Biochemist: The target is a DUF2513 domain-containing protein from Brucella, and the binder is a 68-residue minibinder.

Target sequence: MKLEIDLMRDLLLHIEESASDPISSLTDIVIPSWSKEQIDYHVLQAQEAGFLQAHIDTMPMPEDPMRIEVHYEVMRLTFAGHEFLSAIRQPKHWKVIKSGAKGLGLASLSAIGSFAQAYAKSQIEKHFGVQI

Starting binder sequence: MLTEEEKFYYADYYFDNKQYQELPAGRLISREERERLAREVVRRSRGARTRSEVIRVGRRIFRRYLAR

The predicted pose of the binder on its target:
Amino acid sequence: MKLEIDLMRDLLLHIEESASDPISSLTDIVIPSWSKEQIDYHVLQAQEAGFLQAHIDTMPMPEDPMRIEVHYEVMRLTFAGHEFLSAIRQPKHWKVIKSGAKGLGLASLSAIGSFAQAYAKSQIEKHFGVQI
Amino acid sequence: MLTEEEKFYYADYYFDNKQYQELPAGRLISREERERLAREVVRRSRGARTRSEVIRVGRRIFRRYLAR
């Protein structure tokens, strides 16, 4: 299953918006642009990246043991999840970040996150005109 | 809608997989104990309509089992 960074952004935004109730958790997330299988894979990837406070179980599908079932309860974004999302939230910045990441051949969430944070820092420095 | 037989199957399948993922070899769950846990999942999942709902009940029971 391929990592789709647009899906990751859509997923984190969805969780942030939907996780307003401190008692409930999100299961069976639906985002119209993406399939269930893609969403489930990205929930797993987001937790492995440290972006989610969640419980996730994986196991082979009974019908096809070569495939993995993902069962999750997502409570909220972690601090790291919020920081990652903050760097990519604005559409104008996200467009630049995606283009730059593609041009640099960045393929992991860690690499893309680091690039996004560096971009955000550069915008702050540019806005103030000097380092100090 | 899930039948009791389907719930039992998914619960037993879950415990079989999770024991190999989370227990050392000397602590694997006997078949008799796994079936007992699966029956408990069936009792606690009367309203479940999906496999995921059954598995989430199974997770809670398995964590309680691990805490023993």

Every structure and every binding effect we discuss is a computational prediction, not a measurement. In the first trial, the binder changes from Y to I at position 13 in helix 1, and from R to G at 51 and R to Y at 56, both in helix 3. What happens?

Structural biologist: The combination is predicted to be strongly deleterious, so the starting design remains the running best. There, binder Y13 packs on target M59, P60 and P62 and hydrogen-bonds to the backbone of P60. R51 forms salt bridges with E63 and E69, while R56 packs on T27 and E73. The variant's placement on the target is too uncertain to read new contacts. A likely factor is lost polarity and charge: I13 cannot make a side-chain hydrogen bond, and G51 has no charge to offer the two acids.

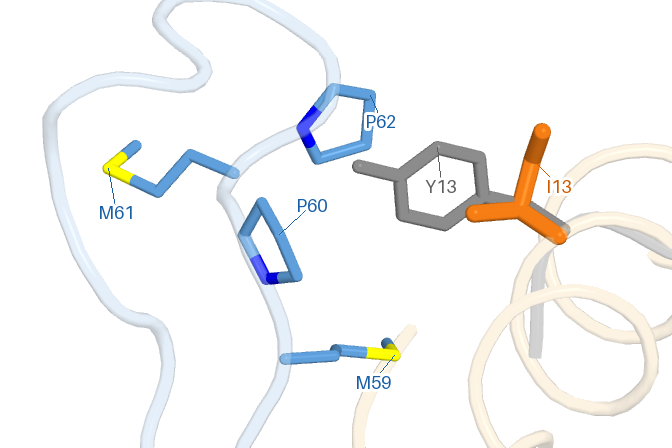
Y to I at position 13, laid onto the earlier design's pose, near target M59, P60, M61 and P62; the old side chain is gray, the new one orange and the target blue. Only one of the repeated predictions is pictured each time, with dashes for its possible hydrogen bonds; the discussion ignores those that don't recur across predictions.

Biochemist: Next, from the same starting design, Y to S at position 13 comes with R to F at position 56.

Structural biologist: Again the prediction is strongly deleterious, and the running best stays put. S13 is polar but much smaller than Y and has no ring, so it probably cannot cover M59, P60 and P62 as Y13 does. F56 replaces a charged side chain near target E73 with a neutral one. The variant has no reliable modelled pose, so the two effects cannot be separated.

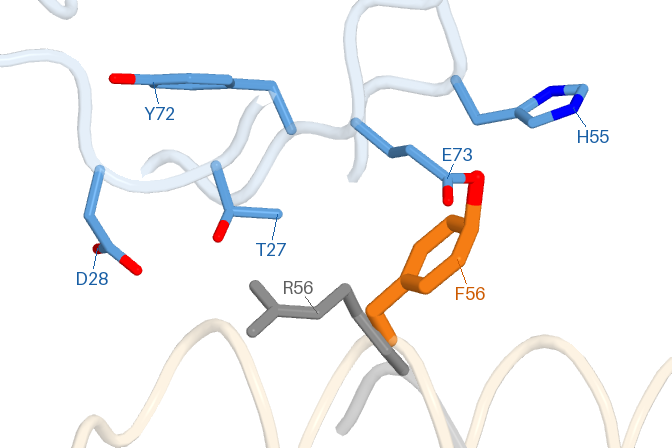
R to F at position 56, with target T27, D28, H55, Y72 and E73.

Biochemist: The third trial stays within helix 3: S to G at position 52 and R to K at position 59.

Structural biologist: Predicted binding suffers badly; this pair is strongly deleterious and is not kept. In the running best, S52 hydrogen-bonds to target H71. R59 hydrogen-bonds to H55, packs on H55 and D57, and pairs with E73. G52 has no side chain to replace the S52 bond, which may contribute. K59 keeps the positive charge, so charge alone does not explain the result, and the new pose is too uncertain to show what K59 does.

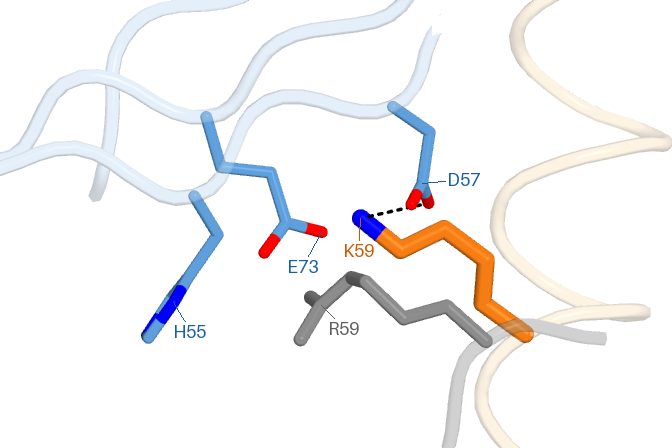
R to K at position 59, with target H55, D57 and E73.

Biochemist: Now two neighbours in helix 3 change, I to V at position 55 and R to A at position 56.

Structural biologist: This pair is predicted to be strongly beneficial, and both changes are carried forward in a new running best. I55 packed on target M59 and H71; the smaller V55 keeps only H71. R56 packed on T27 and E73; A56 keeps a contact with E73. Elsewhere, binder T50 gains a hydrogen bond to D28 and packs on it, and K18 now packs on D57, although R51 stops packing on P62. Smaller side chains may let the helix settle better here, but the contacts do not prove it, nor show which change matters more.

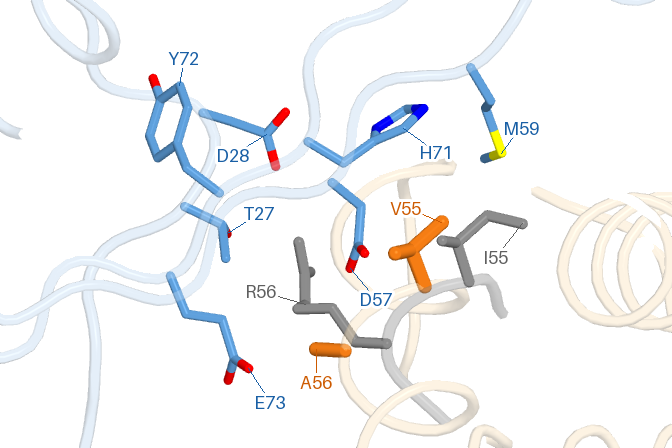
I to V at position 55 and R to A at position 56, with target T27, D28, D57, M59, H71, Y72 and E73.

Biochemist: Starting from that design, Y becomes M at position 10 in helix 1, while in helix 3 E becomes F at 53 and A becomes K at 56.

Structural biologist: The outcome is strongly deleterious by prediction, so V55 and A56 stay as they were. Y10 packed on target P62; M10 packs on M59 instead. E53 sat near D28, an unfavourable pairing of like charges, and F53 removes that but makes only faint contact with T27 and D28. K56 gains a hydrogen bond to S25 and packs on T27 and E73. Against these gains, Y14 loses its hydrogen bond to D57 and Q21 loses one to the T58 backbone. Those losses may outweigh the new contacts.

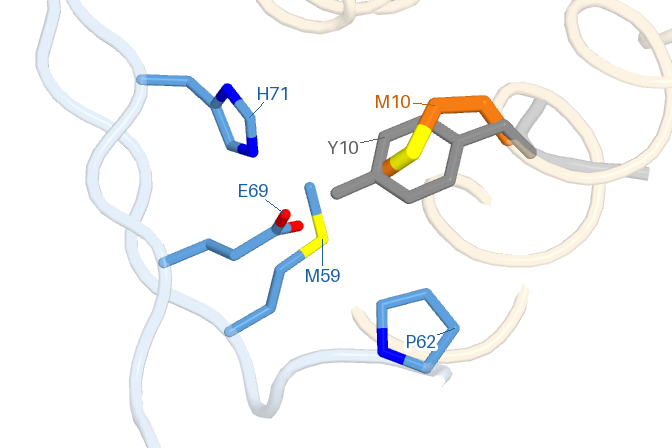
Y to M at position 10, with target M59, P62, E69 and H71.

Biochemist: The next trial takes Y to F at position 14 and N to F at position 17, both in helix 1, plus T to K at position 50 in the loop before helix 3.

Structural biologist: A strongly deleterious effect is predicted, and the running best is unchanged. F14 still packs on target D57 and M59 but, lacking a hydroxyl, loses the hydrogen bond to D57. F17 packs on P60 as well as M59, and K50 gains a salt bridge with D28. Yet R59 loses its salt bridge with E73, and Q21 its hydrogen bond to the T58 backbone. Lost polar contacts are a plausible cost, though no single change can be blamed.

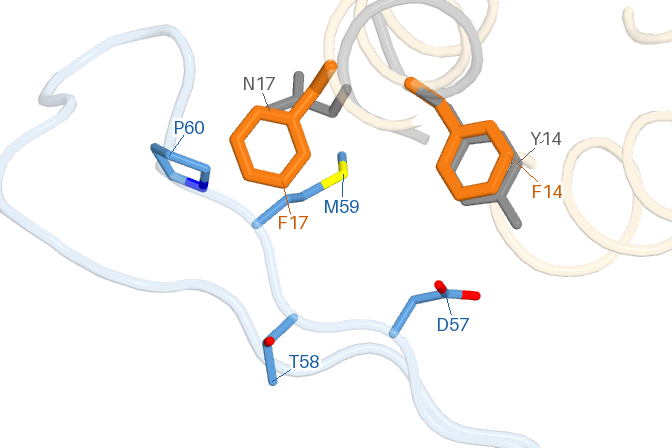
Y to F at position 14 and N to F at position 17, with target D57, T58, M59 and P60.

Biochemist: What about Y to G at position 9 in helix 1, with S to Y at 52 and A to D at 56 in helix 3?

Structural biologist: Strongly deleterious, according to the prediction, and none of the three is retained. Y9 packs on target P62, a contact G9 has no side chain to make. S52 both packs on and hydrogen-bonds to H71, where Y52 is far bulkier. D56 puts a negative charge where A56 touches the negative E73, so repulsion is a reasonable suspicion. The modelled pose is too unsure to test it.

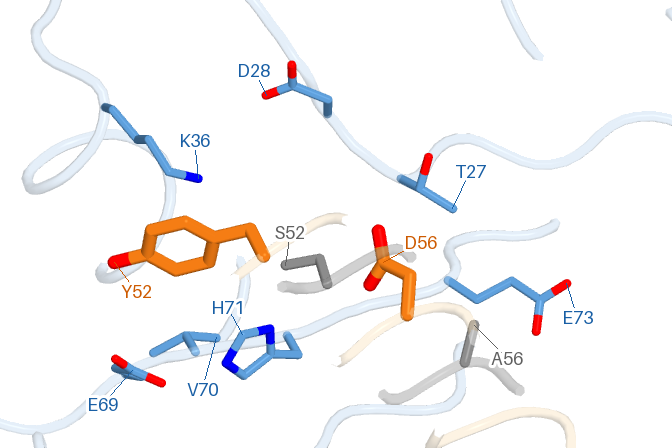
S to Y at position 52 and A to D at position 56, with target T27, D28, K36, E69, V70, H71 and E73.

Biochemist: Three helix 1 positions change next: Y to F at 9, Y to L at 14 and N to Y at 17.

Structural biologist: The model predicts a strongly deleterious result, leaving the running best in place. F9 keeps the ring that could pack on target P62, so it is not an obvious culprit. L14 has neither the ring nor the hydroxyl that Y14 uses to pack on D57 and M59 and hydrogen-bond to D57. N17 packs on M59, but how Y17 would sit is unclear without a trustworthy pose. Losing the polar group at 14 may matter, but the trial does not isolate it.

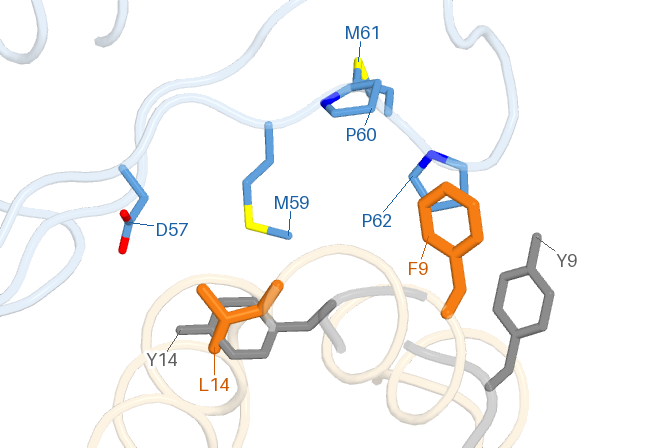
Y to F at position 9 and Y to L at position 14, with target D57, M59, P60, M61 and P62.

Biochemist: Position 13 returns as Y to H, alongside T to D at position 50 in the loop and R to K at position 59 in helix 3.

Structural biologist: Predicted to be strongly deleterious, this set is dropped. The clearest concern is D50: T50 hydrogen-bonds to and packs on target D28, and a second acid there should repel it. H13 is also smaller than Y13. R59 now packs on H55 and E73 and pairs with D57 and E73; K59 keeps the charge but has a different shape and polar group. With no dependable pose, their shares remain unknown.

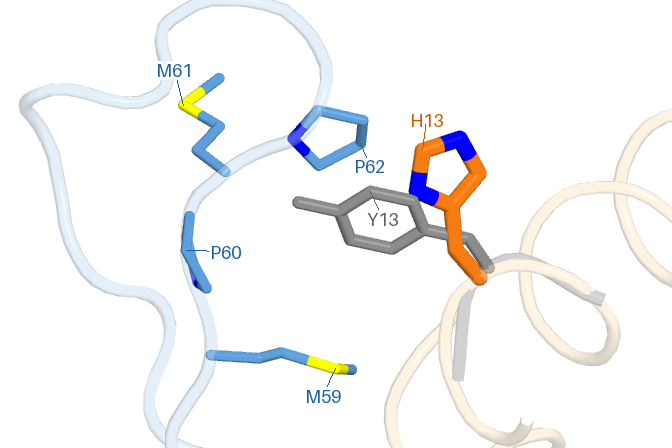
Y to H at position 13, laid onto the earlier design's pose, with target M59, P60, M61 and P62.

Biochemist: Consider more conservative swaps, Y to F at position 13 and R to K at position 51, together with A to D at position 56.

Structural biologist: This too is predicted to be strongly deleterious, and the running best holds. F13 keeps the aromatic ring but cannot make Y13's side-chain hydrogen bond to the target P60 backbone. K51 retains the positive charge that R51 uses with E63 and E69. D56 again brings an acid toward E73, so charge repulsion may contribute. The placement is too uncertain to say whether F13 or K51 would be tolerated alone.

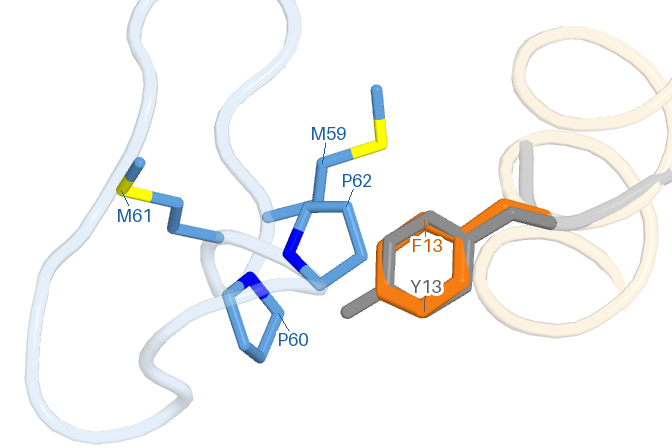
Y to F at position 13, laid onto the earlier design's pose, with target M59, P60, M61 and P62.

Biochemist: In helix 3, S becomes D at position 52 and R becomes F at position 59.

Structural biologist: The pair is strongly deleterious in the predictions and goes no further. R59 forms salt bridges with target D57 and E73, and F59 has no charge with which to do so. That is the simplest likely reason. D52 remains polar, but whether it could keep S52's hydrogen bond to H71 cannot be judged from a pose this uncertain.

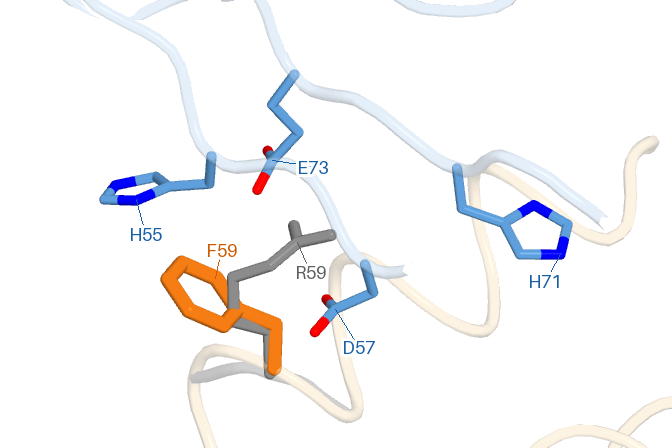
R to F at position 59, laid onto the earlier design's pose, with target H55, D57, H71 and E73.

Biochemist: Two changes to H follow, from Y at position 14 in helix 1 and from A at position 56 in helix 3.

Structural biologist: Expect a strongly deleterious effect, on the computed ranking; Y14 and A56 are kept. H14 is polar and aromatic but smaller than Y14, which packs on target D57 and M59 and hydrogen-bonds to D57. H56 is larger than A56, which sits against E73. Poor fit at either site is possible, but the model does not settle on a pose that would show it.

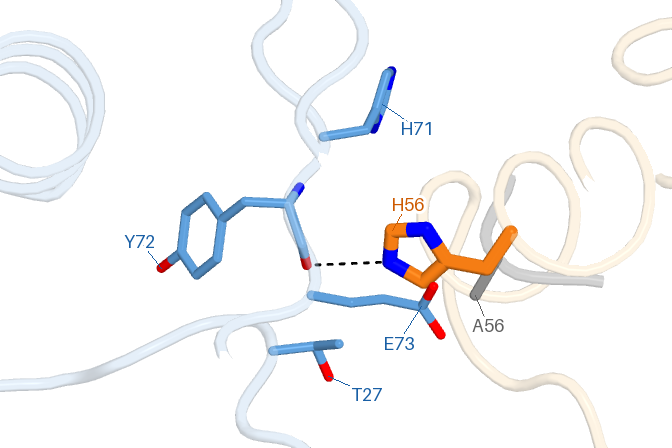
A to H at position 56, with target T27, H71, Y72 and E73.

Biochemist: Now Y to E at position 14 and Q to Y at position 21, both in helix 1, join R to D at position 60 in helix 3.

Structural biologist: The combination is predicted to be strongly deleterious, with no change to the running best. Charge offers a direct explanation: E14 would face target D57, and D60 would face E73, where R60 currently forms a salt bridge. Both swaps set acid against acid. Q21 hydrogen-bonds to the T58 backbone, but whether Y21 could do likewise is unresolved.

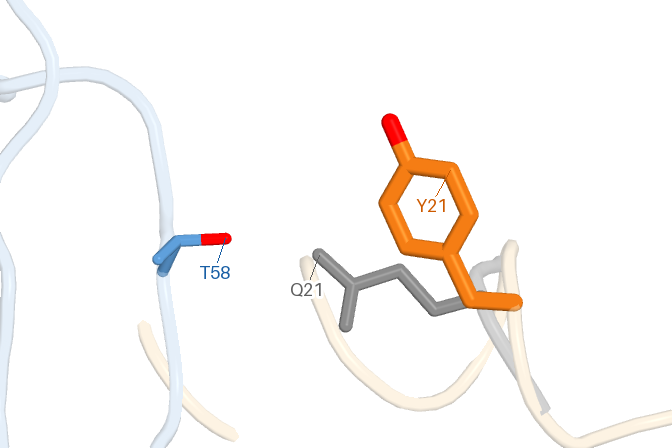
Q to Y at position 21, laid onto the earlier design's pose, with target T58.

Biochemist: Next, Y to D at position 10 in helix 1 is paired with R to N at position 51 in helix 3.

Structural biologist: Binding is predicted to drop sharply, a strongly deleterious result, so neither change stays. Y10 packs on target P62, and the small, charged D10 is poorly suited to that greasy surface. N51 is polar but uncharged, so it cannot replace R51's salt bridges with E63 and E69. Either loss could contribute; the uncertain pose does not rank them.

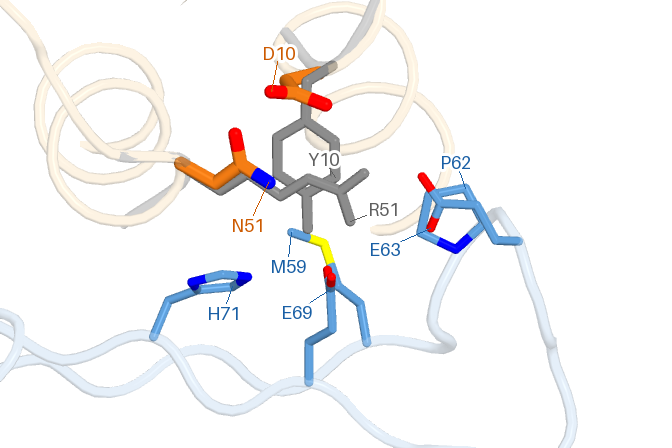
Y to D at position 10 and R to N at position 51, laid onto the earlier design's pose, with target M59, P62, E63, E69 and H71.

Biochemist: The following trial has Y to R at position 13 and K to E at position 18 in helix 1, and A to I at position 56 in helix 3.

Structural biologist: It is strongly deleterious by prediction, and the running best survives intact. K18 packs on target D57 and forms a salt bridge with it; E18 reverses the charge, so attraction probably becomes repulsion. R13 lacks the ring that Y13 places against M59, P60 and P62. I56 is bulkier than A56, but its own effect is hidden, since the variant has no settled pose.

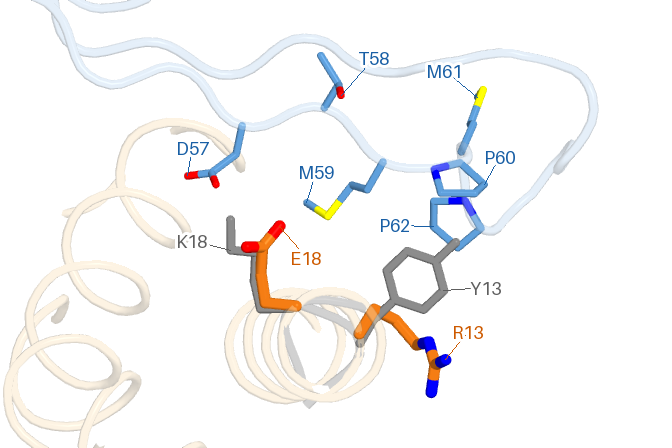
Y to R at position 13 and K to E at position 18, laid onto the earlier design's pose, with target D57, T58, M59, P60, M61 and P62.

Biochemist: Y to H at position 14 appears again, this time with R to H at position 60 in helix 3.

Structural biologist: Once more the predicted effect is strongly deleterious, and both original residues remain. H60 is shorter than R60 and usually carries little positive charge at neutral pH, so it may pair less well with target E73. H14 has now failed alongside two different partners, which adds to the suspicion about it, but neither trial tests it alone.

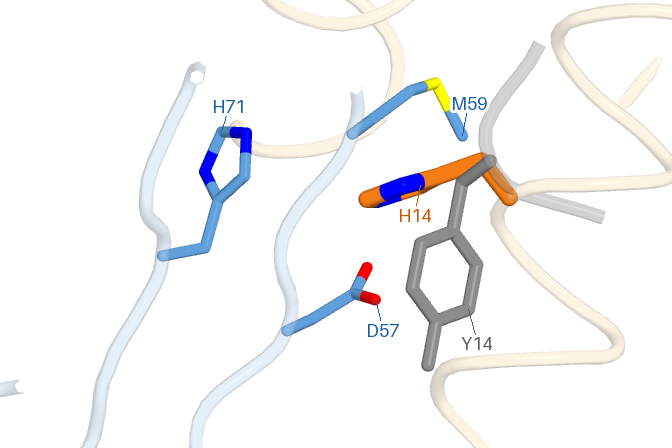
Y to H at position 14, with target D57, M59 and H71.

Biochemist: In the next trial, N becomes W at position 17 and Y becomes H at position 20, both in helix 1, while E becomes Q at position 53 in helix 3.

Structural biologist: The set is predicted to be clearly beneficial, and all three changes enter the running best. N17 packed only on target M59; W17 packs on M59 and P60 and hydrogen-bonds to the T58 backbone. Q53 removes the like charge near D28, though it touches T27 and D28 only faintly. Position 20 has no steady target contact before or after. K18 stops packing on D57, and Q21 loses its hydrogen bond to T58. The large, aromatic W17 may more than compensate, but the gain belongs to the set.

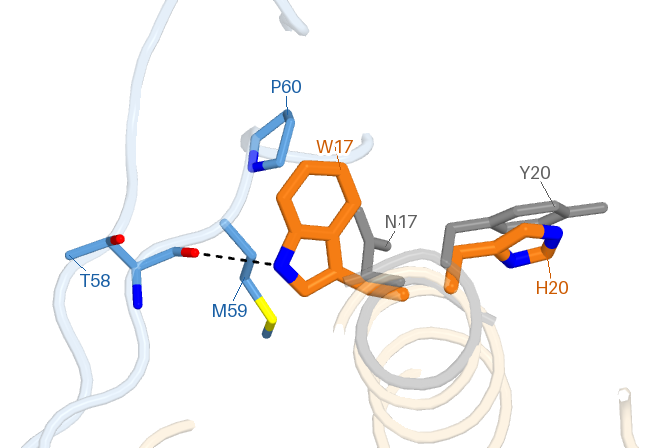
N to W at position 17 and Y to H at position 20, with target T58, M59 and P60.

Biochemist: Which design is the overall best, then?

Structural biologist: It is this last one, predicted to be far better than the start. It carries W17, H20, Q53, V55 and A56.

Final binder sequence: MLTEEEKFYYADYYFDWKQHQELPAGRLISREERERLAREVVRRSRGARTRSQVVAVGRRIFRRYLAR

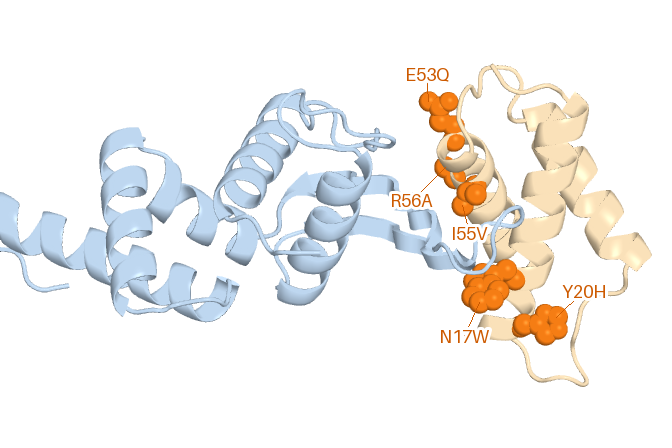
The whole final complex, with the target pale blue, the binder pale orange and the side chains that differ from the start shown as orange spheres.

Biochemist: What does this target want from a binder?

Structural biologist: The predictions favor an aromatic, partly polar helix 1 against target D57 to P62. Y9 and Y10 pack on P62, Y13 covers M59, P60 and P62, and Y14 combines packing with a hydrogen bond to D57. Keep Y at 13 and 14: every replacement tried there sits in a losing set, though always with other changes. W17 looks favorable in its winning set, whereas F17 and Y17 appear only in losing sets that also alter Y14.

Helix 3 should bring positive charge to the target's acids: R51 to E63 and E69, R59 to D57 and E73, and R60 to E73. K18 on helix 1 does the same for D57. K is no proven substitute for R at 51 or 59, since both were tried only in losing combinations. Keep S52 for H71 and T50 for D28, and favor small residues at 55 and 56; K, D, H and I at 56 all belong to losing sets. Above all, avoid placing acids near D28, D57 or E73, and avoid giving up the Y residues that cover the M59 to P62 stretch.